A surface that mixes exposed loops with the flanks of helices poses an awkward chemical problem for a binder. Its nonpolar patches need to be covered, yet any charged side chain or backbone group buried along the way gives up water and needs a new partner. The site examined here was such a surface, on a superoxide dismutase from Pseudomonadota, and the binder was a nanobody. All structures were predicted, and each effect came from comparing modelled interfaces rather than from measurement.

The target sequence was: MPLTLPSLPYDHGALEPFVSATTLKLHHSVHHAGYVDRVNALVRDTNLQGLPLRAIVERSAGDPRQRSLFNNAAQAWNHAFFWRSLHAAGKRNSPSPRLAARIARDLGGQAQLIEQLKSAALSVFGSGWAWLVERDGRLCVETTANADCPITTGAVPGLVIDVWEHAYYLDYQARRADYVSGVLGHLLDWGFAEQNLLAKEAQHA

The starting nanobody sequence was: QVQLVESGGALVQPGGSLRLSCAASGFSIINAVLRWYRQAPGKEREWVAGMADGARWISYEDSVKGRFTISRDDARNTVYLQMNSLKPEDTAVYYCNVADGVEYWGQGTQVTVSS

Backbone model:
């Protein structure tokens, strides 16, 4: 069965006024959909056809002959993760005491984490992503260029913000900092982060 | 008792102006995300304008940009939508939406733009 474009977790207007409905619709229905379509085309009649998207990302990583497949598969994965990293504007959540303790231990607290994510997102030269991850038992902030994804280097992603220009240019033009401040200050889904970072994972993963 | 009550909807000619009001009671709008939606006959409800973090974040749907202005009066606990240069396409029921952990909707006010 070919991969399908996952539904957004919220309606197109749910991230207003921080991310416009127009941006969200195009970002999902054109950019994300395009990556899914290209993965399906690239895996057709290969031994990768029918694999879960994560498996396609992992198997194509690091192979120069599969660079196009990797870029499209990882972008499809990254965008699906991005939508779930956000909640509707006005819906308020915060890290649980357990997650807050990990953030304090590893990153100095939630305010410091937000500042690190902002700094990381602004430091991305060109296109990329800024992530909260767990790596080697510690929470940390990382950036990736273009389509690169932490799951291919042994990290467990908790949250991500997209800083490709297609994520913000219609709303913010060159003002990436305003976009990042809006998203990080108002839209992060700490419940999703907790599920990813504090879940009991099987040892073979 | 939590309530949002919209008012100000009317029949107007193309090119006219209206100001919609949305009065909140039972909670404060000061820290809330404030939005206006509209629903034309036979269409899905669509977002029109939004405001958050005081007035630091304001945005508009493309077809109303430059014609509509969202504003707030914290002392009166009220959200406004100033609608100028109205077109027949703006005909809809307009809804106020306010979110601060919980999302509240008003009952709507009818705006009709007709010659």
């Amino acid at each position: 069965m070919p991969l399908t474009l996952p539904s957004l977790p919220y309606d197109h207007g749910a991230l207003e006024p921080f991310v416009s409905a127009t941006t969200l619709k195009l970002h999902h229905s054109v950019h994300h959909a395009g990556y899914v379509d290209r993965v399906n085309a690239l895996v057709r009649d290969t031994n990768l056809q029918g694999l879960p998207l994560r498996a396609i990302v992992e198997r194509s990583a690091g192979d120069p002959r599969q660079r196009s497949l990797f870029n499209n598969a990882a972008q499809a994965w990254n965008h699906a993760f991005f939508w779930r990293s956000l909640h509707a504007a006005g819906k308020r959540n915060s890290p649980s005491p357990r997650l807050a303790a990990r953030i304090a231990r590893d990153l100095g607290g939630q305010a410091q984490l937000i500042e690190q994510l902002k700094s990381a997102a602004l430091s991305v030269f060109g296109s990329g992503w800024a992530w909260l991850v767990e790596r080697d038992g510690r929470l940390c902030v990382e950036t990736t260029a273009n389509a690169d994804c932490p799951i291919t280097t042994g990290a467990v992603p908790g949250l991500v913000i997209d800083v490709w220009e297609h994520a913000y240019y219609l709303d913010y033009q060159a003002r990436r900092a305003d976009y990042v401040s809006g998203v990080l200050g108002h839209l992060l889904d700490w419940g999703f982060a907790e599920q990813n970072l504090l879940a009991k994972e099987a040892q073979h993963a | 008792q939590v309530q949002l009550v919209e008012s100000g909807g009317a029949l107007v000619q193309p090119g006219g102006s209206l100001r919609l009001s949305c009065a909140a009671s039972g909670f404060s709008i000061i820290n809330a995300v404030l939005r206006w939606y509209r629903q034309a006959p036979g269409k899905e409800r669509e977002w029109v304008a939004g405001m958050a973090d005081g007035a630091r974040w304001i945005s508009y749907e493309d077809s109303v940009k430059g014609r509509f202005t969202i504003s707030r009066d914290d002392a009166r606990n009220t959200v406004y939508l100033q609608m100028n240069s109205l077109k027949p396409e703006d005909t809809a029921v307009y809804y106020c939406n306010v979110a601060d952990g919980v999302e509240y909707w008003g009952q709507g006010t009818q705006v009709t733009v007709s010659s």

Residues are numbered sequentially along each chain, without an antibody numbering scheme. Every substitution was made in the nanobody, and each variant was compared with the parent sequence, meaning the best design up to that point.

The first variant combined Val33Tyr in CDR1, Asp53His in CDR2 and Asp100Tyr in CDR3, and the predicted effect was strongly negative. In the parent, Val33 lay against the target's Ala89 and Gly90, Asp53 rested on its His186, and Asp100 formed a salt bridge with its Arg92. The variant had added bulk and lost negative charge, but it could not be placed reliably, and no one substitution could be blamed.

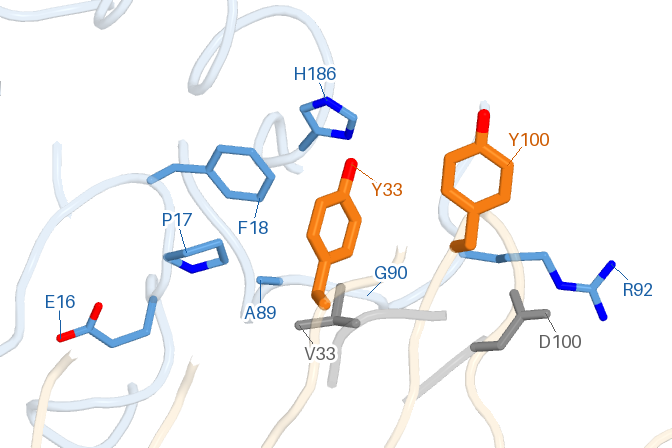
Val33Tyr and Asp100Tyr are shown with target residues including Ala89, Gly90 and Arg92, with old side chains in gray, new ones in orange and the target's in blue. Here and below, any dashes link polar atoms that lie close in one sampled model; a bond that most other predictions lack is treated as absent in the text.

Gly50Phe and Ala52Thr in CDR2, together with Gly101Trp in CDR3, made the nanobody far less likely to bind, by the model. Gly50 had grazed the target's Pro17, Ala52 had sat against its Pro17 and Phe18, and Gly101 had made a backbone-to-backbone hydrogen bond with its Gly90. No dependable arrangement emerged, possibly because larger side chains obstructed these close approaches.

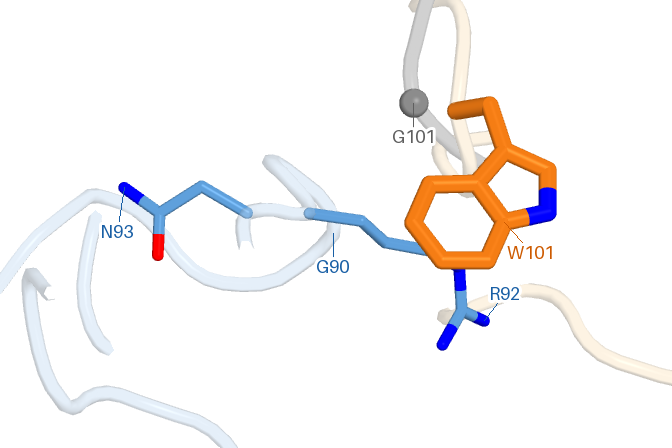
Gly101Trp is shown on the parent's pose, near target Gly90, Arg92 and Asn93.

For Ala52Ile with the CDR3 substitutions Ala99Asn and Asp100Glu, the predicted effect was also sharply negative. The alanines had presented methyl groups to the target, Ala52 to Pro17 and Phe18 and Ala99 to Gly90. Although glutamate preserved the charge that had paired with target Arg92, the pose became uncertain. Crowding at either alanine position was a plausible cause.

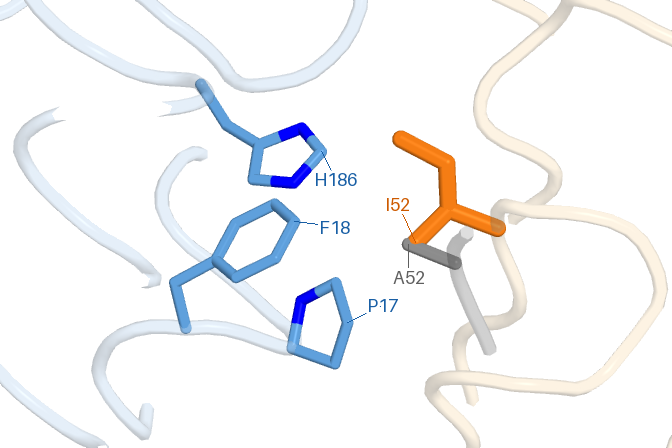
Ala52Ile is shown beside target Pro17, Phe18 and His186.

Asp100Tyr alone left the nanobody less likely to bind, by the model. A neutral phenol could not reproduce the aspartate's salt bridge to target Arg92, and no clear pose was found. The penalty was smaller than in the first variant, suggesting that Val33Tyr, Asp53His or both had added to the damage there.

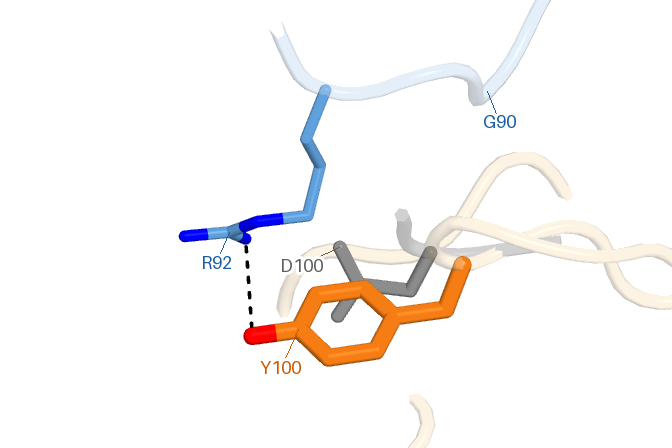
Asp100Tyr is shown with target Gly90 and Arg92.

The predicted effect of Gly50Thr was positive. Where glycine had only brushed the target's Pro17, threonine lay against its Glu16, and the surrounding contacts shifted. The nanobody's Arg35 moved its hydrogen bond from the backbone of target Ala14 to that of Ala89. In the framework, Tyr37 gained a hydrogen bond to target Asp11 and Trp47 met target Gly13, while in CDR2 Trp57 lost touch with target Asp178 and Ser181. A modest side chain thus appeared to reseat the nanobody slightly, and Thr50 entered the parent sequence.

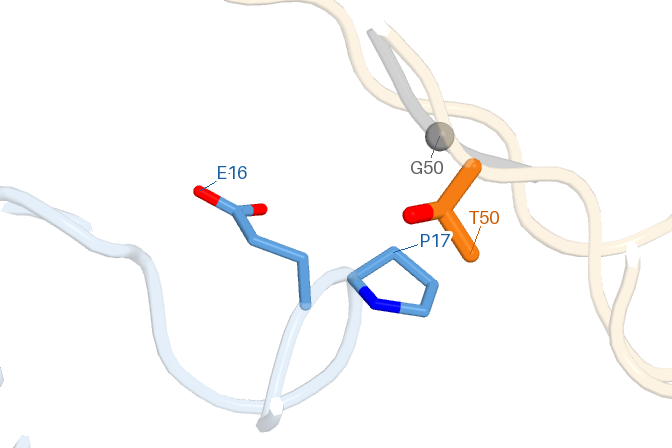
Gly50Thr is shown next to target Glu16 and Pro17.

Trp57Tyr had a negative predicted effect on this parent. The tryptophan had covered the target's Pro17 and Phe18 and extended to its Gly182, whereas tyrosine kept only the proline and phenylalanine. The nanobody's Ala52 also parted from target Phe18, and Asp53 from target His186. In this setting, the smaller ring seemed to leave CDR2 more loosely seated.

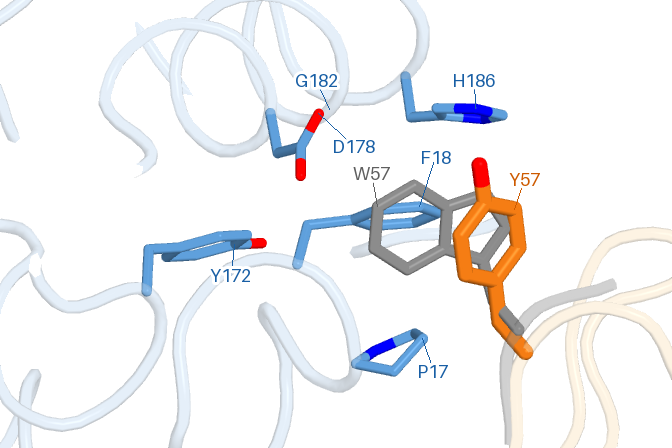
Trp57Tyr is shown among target Pro17, Phe18, Tyr172, Asp178, Gly182 and His186.

With Gly101Tyr, the nanobody was much less likely to bind, by the model. The backbone hydrogen bond to target Gly90 survived, and the new ring even lay against target Arg92, so the contacts did not explain the loss. Glycine can adopt backbone angles that strain other residues, and CDR3 may have depended on that freedom.

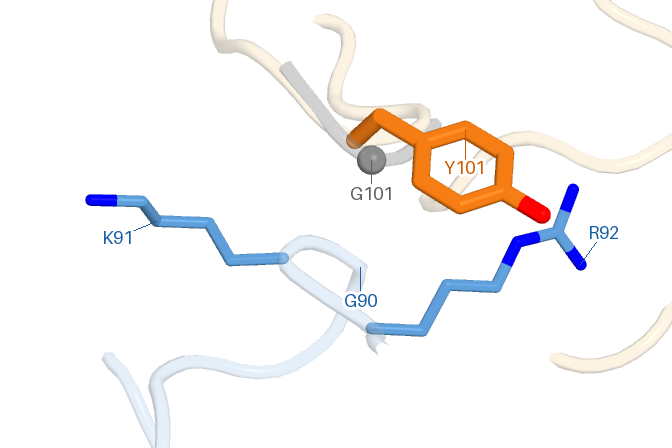
Gly101Tyr is shown alongside target Gly90, Lys91 and Arg92.

Gly101Ser likewise produced a large negative effect in the prediction. The model no longer settled on a position for the nanobody, and the hydrogen bond to target Gly90 could not be confirmed. That so small a residue fared as poorly as tyrosine suggested that the difficulty lay in having any side chain here.

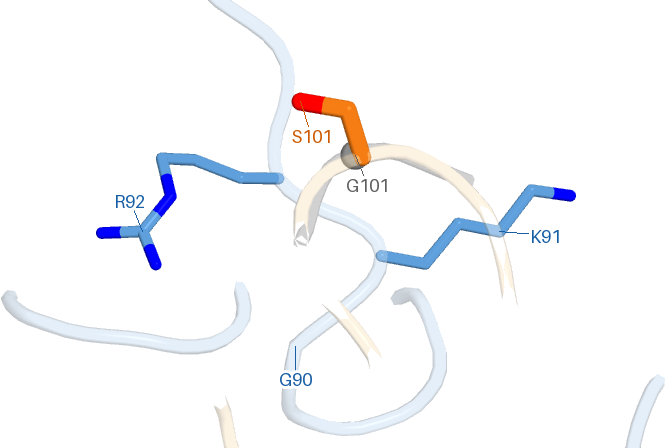
Gly101Ser is shown against the target loop of Gly90, Lys91 and Arg92.

A variant carrying Ala52Leu, Ser59Tyr and Ala99Gln was far less likely to bind, by the model. Ser59, in CDR2, had hydrogen-bonded to the target's Glu16 while touching its Pro17, and the alanines had lain against its Pro17, Phe18 and Gly90. The resulting pose was unreliable. Crowding was again a reasonable inference, although it could not be assigned to one position.

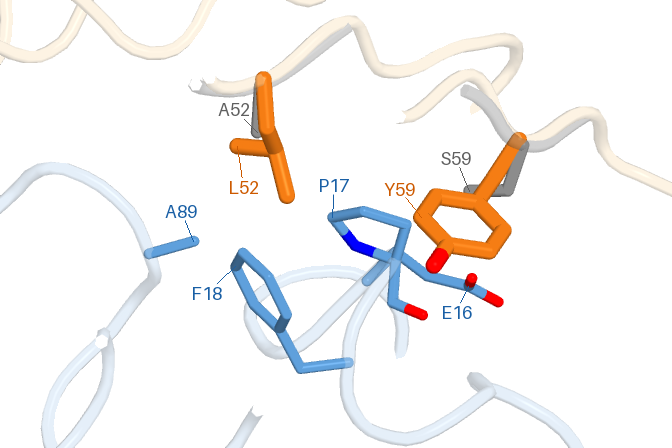
Ser59Tyr and Ala52Leu are overlaid on the parent's pose, with target Glu16, Pro17, Phe18 and Ala89.

Ser59Ile by itself had a strongly negative predicted effect. Isoleucine offered no hydroxyl to the target's Glu16 and brought a branched hydrocarbon to a spot beside that carboxylate, and no convincing complex was obtained. Taken with the tyrosine-containing variant, this suggested that the position called for a residue both small and polar.

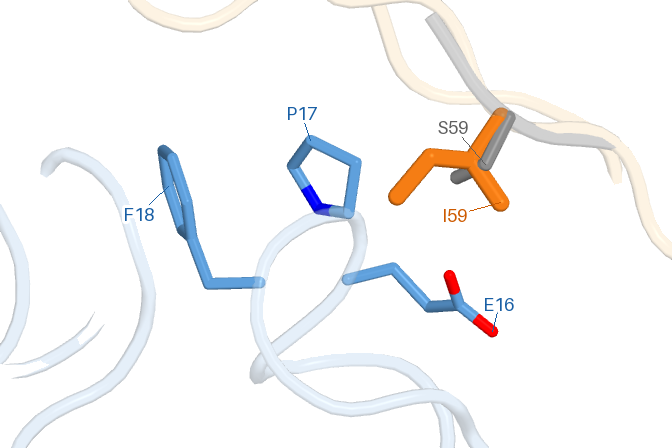
Ser59Ile is superimposed on the parent's pose, near target Glu16, Pro17 and Phe18.

When Asp53Glu, Asp100Ile and Gly101Asn were introduced together, the predicted effect was heavily negative. Glu53 formed a hydrogen bond to target His186, and Asn101 retained the backbone bond to target Gly90. However, Ile100 merely skimmed that glycine, with no salt bridge to target Arg92, while Ala52 lost target Phe18 and Trp57 lost target Gly182. The outcome agreed with the other replacements of Gly101, without isolating that cause.

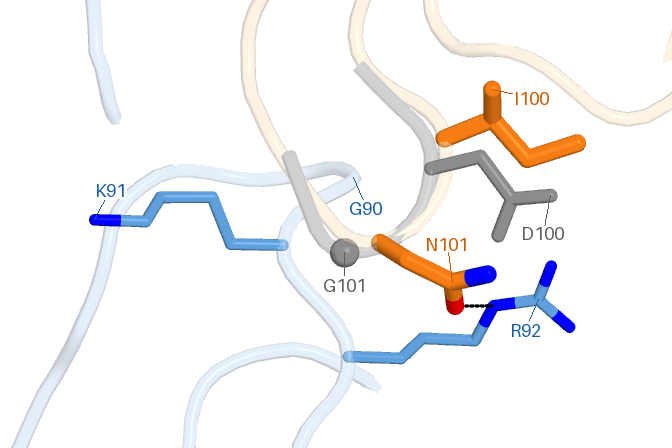
Gly101Asn and Asp100Ile are shown with target Gly90, Lys91 and Arg92.

Ala99Glu made binding much less likely, by the model. The alanine's methyl group had fitted against target Gly90, and with glutamate the placement of the nanobody was unresolved. A longer polar side chain probably had too little room against the target backbone, which would also fit the variants containing asparagine or glutamine here.

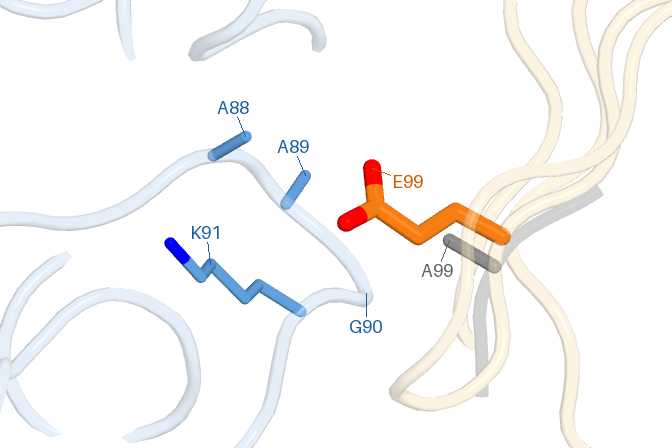
Ala99Glu is shown beside target Ala88, Ala89, Gly90 and Lys91.

Val102Glu, in CDR3, had a positive predicted effect. Neither residue made a persistent contact with the target, and the only other change was that Trp57 drew away from target Gly182, so the contacts offered no explanation. An acid may have suited the general neighbourhood of the target's Lys91 and Arg92, or simply been better solvated than valine. Glu102 was carried forward alongside Thr50.

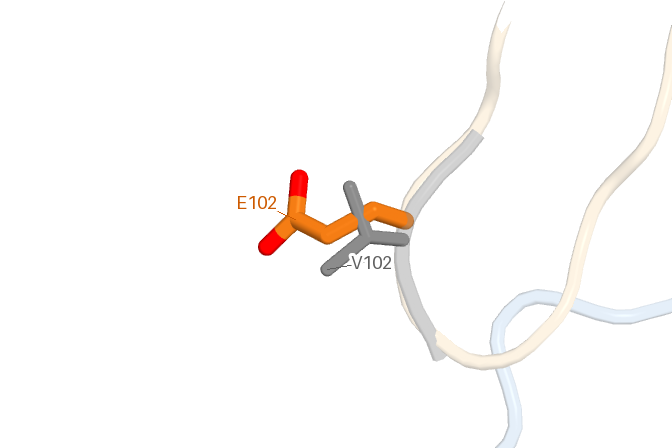
Val102Glu is shown with no target residue close enough to be drawn.

Val33Ile, the reversion Thr50Gly and Trp57Tyr together made the nanobody more likely to bind, by the model. Ile33 kept the valine's contact with target Ala89 and exchanged Gly90 for the hydrophobic Phe18, while Gly50 gave up target Glu16 and again just grazed Pro17. Tyr57 covered the target's Pro17 and Phe18, as tryptophan had, but also reached its Tyr172, Asp178 and Gly182, hydrogen-bonding to the backbone of the last two. Nearby, Asp53 gained a hydrogen bond to target His186, and Arg56 a salt bridge to target Asp178. The nanobody's Asn31 lost its backbone hydrogen bond to target Arg92, and Tyr37 left target Asp11.

Because Trp57Tyr alone had been unfavorable, its value evidently depended on context. Removing Thr50 or lengthening residue 33 may have let CDR2 settle nearer the target helix, but these contributions were not separated. The parent sequence now carried Ile33, Gly50, Tyr57 and Glu102.

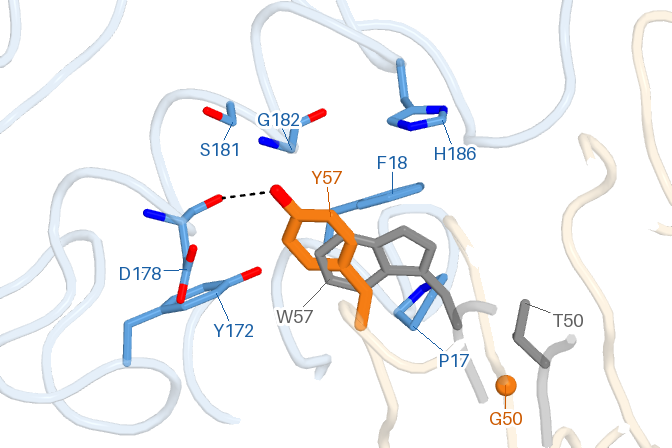
Trp57Tyr and Thr50Gly are shown with target residues including Pro17, Phe18, Tyr172, Asp178 and Gly182.

The predicted effect of Arg35His in CDR1, combined with Asp53Lys and Glu102Arg, was severely negative. Arg35 had hydrogen-bonded to the backbone of target Ala89 and Asp53 to target His186, while Glu102 lay at the fringe of target Gly90 and Arg92. No trustworthy pose remained. Histidine may have been too short to replace arginine, and the charge reversals may have been repelled by basic target residues.

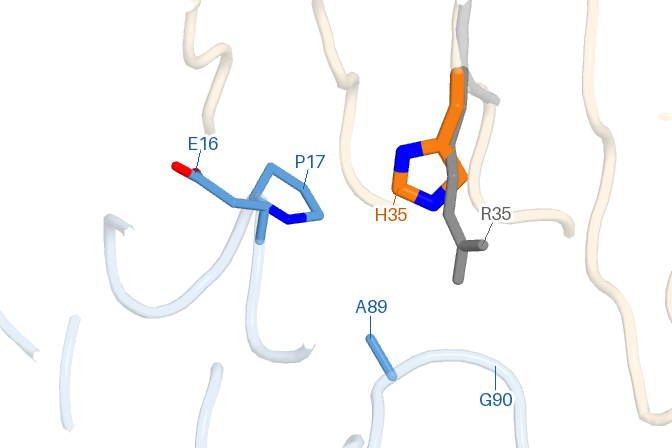
Arg35His is laid onto the parent's pose, with target Glu16, Pro17, Ala89 and Gly90.

Asp53Asn left the nanobody far less likely to bind, by the model. Aspartate had both rested on and hydrogen-bonded to target His186, whereas asparagine made only a glancing contact, and Tyr57 no longer lay against target Asp178. Since the two side chains are nearly the same shape, the charged carboxylate was probably what mattered.

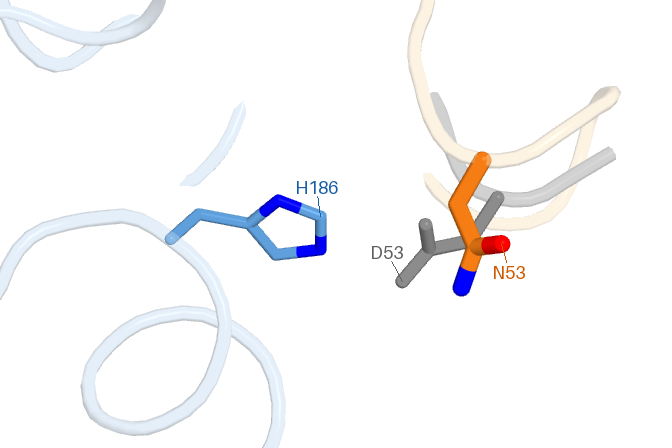
Asp53Asn is shown next to target His186.

Tyr57Lys, Asp100Tyr and Gly101Met jointly had a large negative effect in the prediction, which yielded no well-defined complex. Lysine lacked the ring that had spanned the target from Pro17 to Gly182, and methionine replaced the glycine bonded to target Gly90. Asp100 had only lightly touched target Gly90 and Arg92 in this parent. Replacements at positions 100 and 101 had already been unfavorable alone, so the lysine's share was unknown.

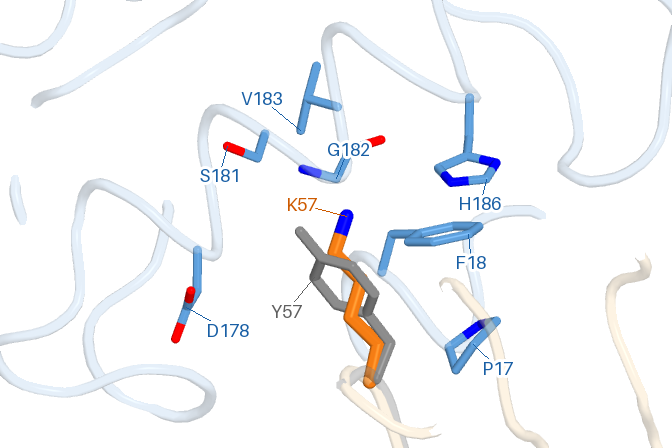
Tyr57Lys is shown on the parent's pose, among target residues including Pro17, Phe18, Asp178, Gly182 and His186.

For Asp100Leu, the predicted effect was negative. Leucine kept a faint contact with target Gly90 but none with Arg92. As this parent had no steady salt bridge there to lose, the aspartate may have helped through longer-range attraction or by shaping CDR3.

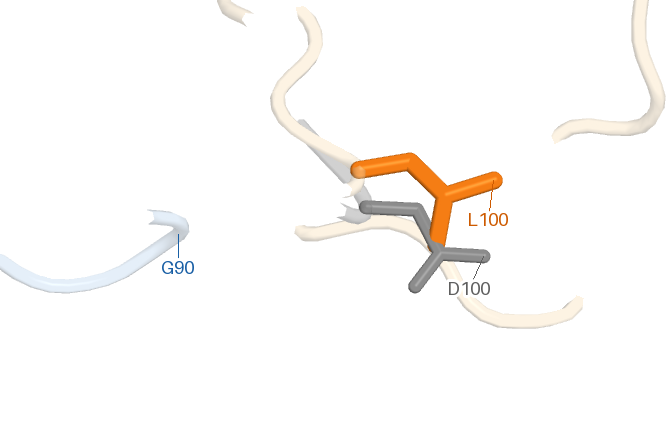
Asp100Leu is shown near target Gly90.

The best design overall differed from the start by Val33Ile, Trp57Tyr and Val102Glu. By the model it was far more likely to bind than the starting nanobody, and its interface was predicted with confidence.

Its sequence was: QVQLVESGGALVQPGGSLRLSCAASGFSIINAILRWYRQAPGKEREWVAGMADGARYISYEDSVKGRFTISRDDARNTVYLQMNSLKPEDTAVYYCNVADGEEYWGQGTQVTVSS

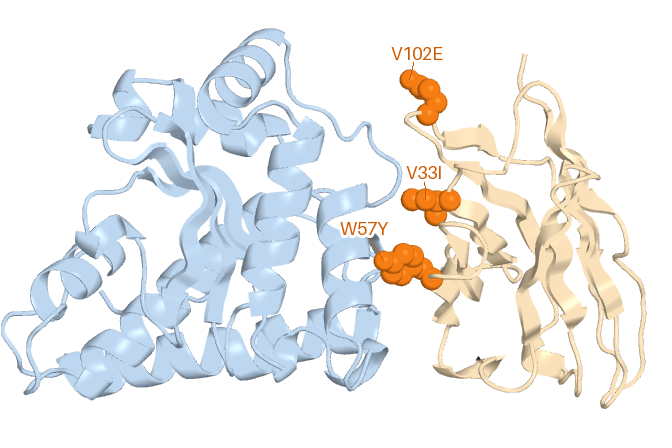
The whole final complex is shown with the target in pale blue, the nanobody in pale orange and the side chains that differ from the start as orange spheres.

The predictions favored a binder that covered the target's Pro17 and Phe18 with Ala52 and an aromatic residue at position 57, with aliphatic Ile33 also reaching Phe18. Tyrosine at 57 was preferred in the company of Ile33 and Gly50, where it bonded to the helix backbone, whereas tryptophan did better in the earlier Thr50 background. Around this core, the favored design placed Ser59 and framework Trp47 at target Glu16, Asp53 at His186, Arg56 at Asp178 and Arg35 at the backbone of Ala89, although Arg56 also lay close to the like-charged target Lys118.

Along the target loop from Gly90 to Arg92, the predictions favored a compact, acidic CDR3, with Ala99, Asp100, Gly101 and Glu102. They argued against any of the side chains tried at position 101, a long polar residue at 99, a bulky one at 59 and the loss of the carboxylate at 53 or 100. Enlarging Ala52 was also disfavored, though only ever in combination with other substitutions.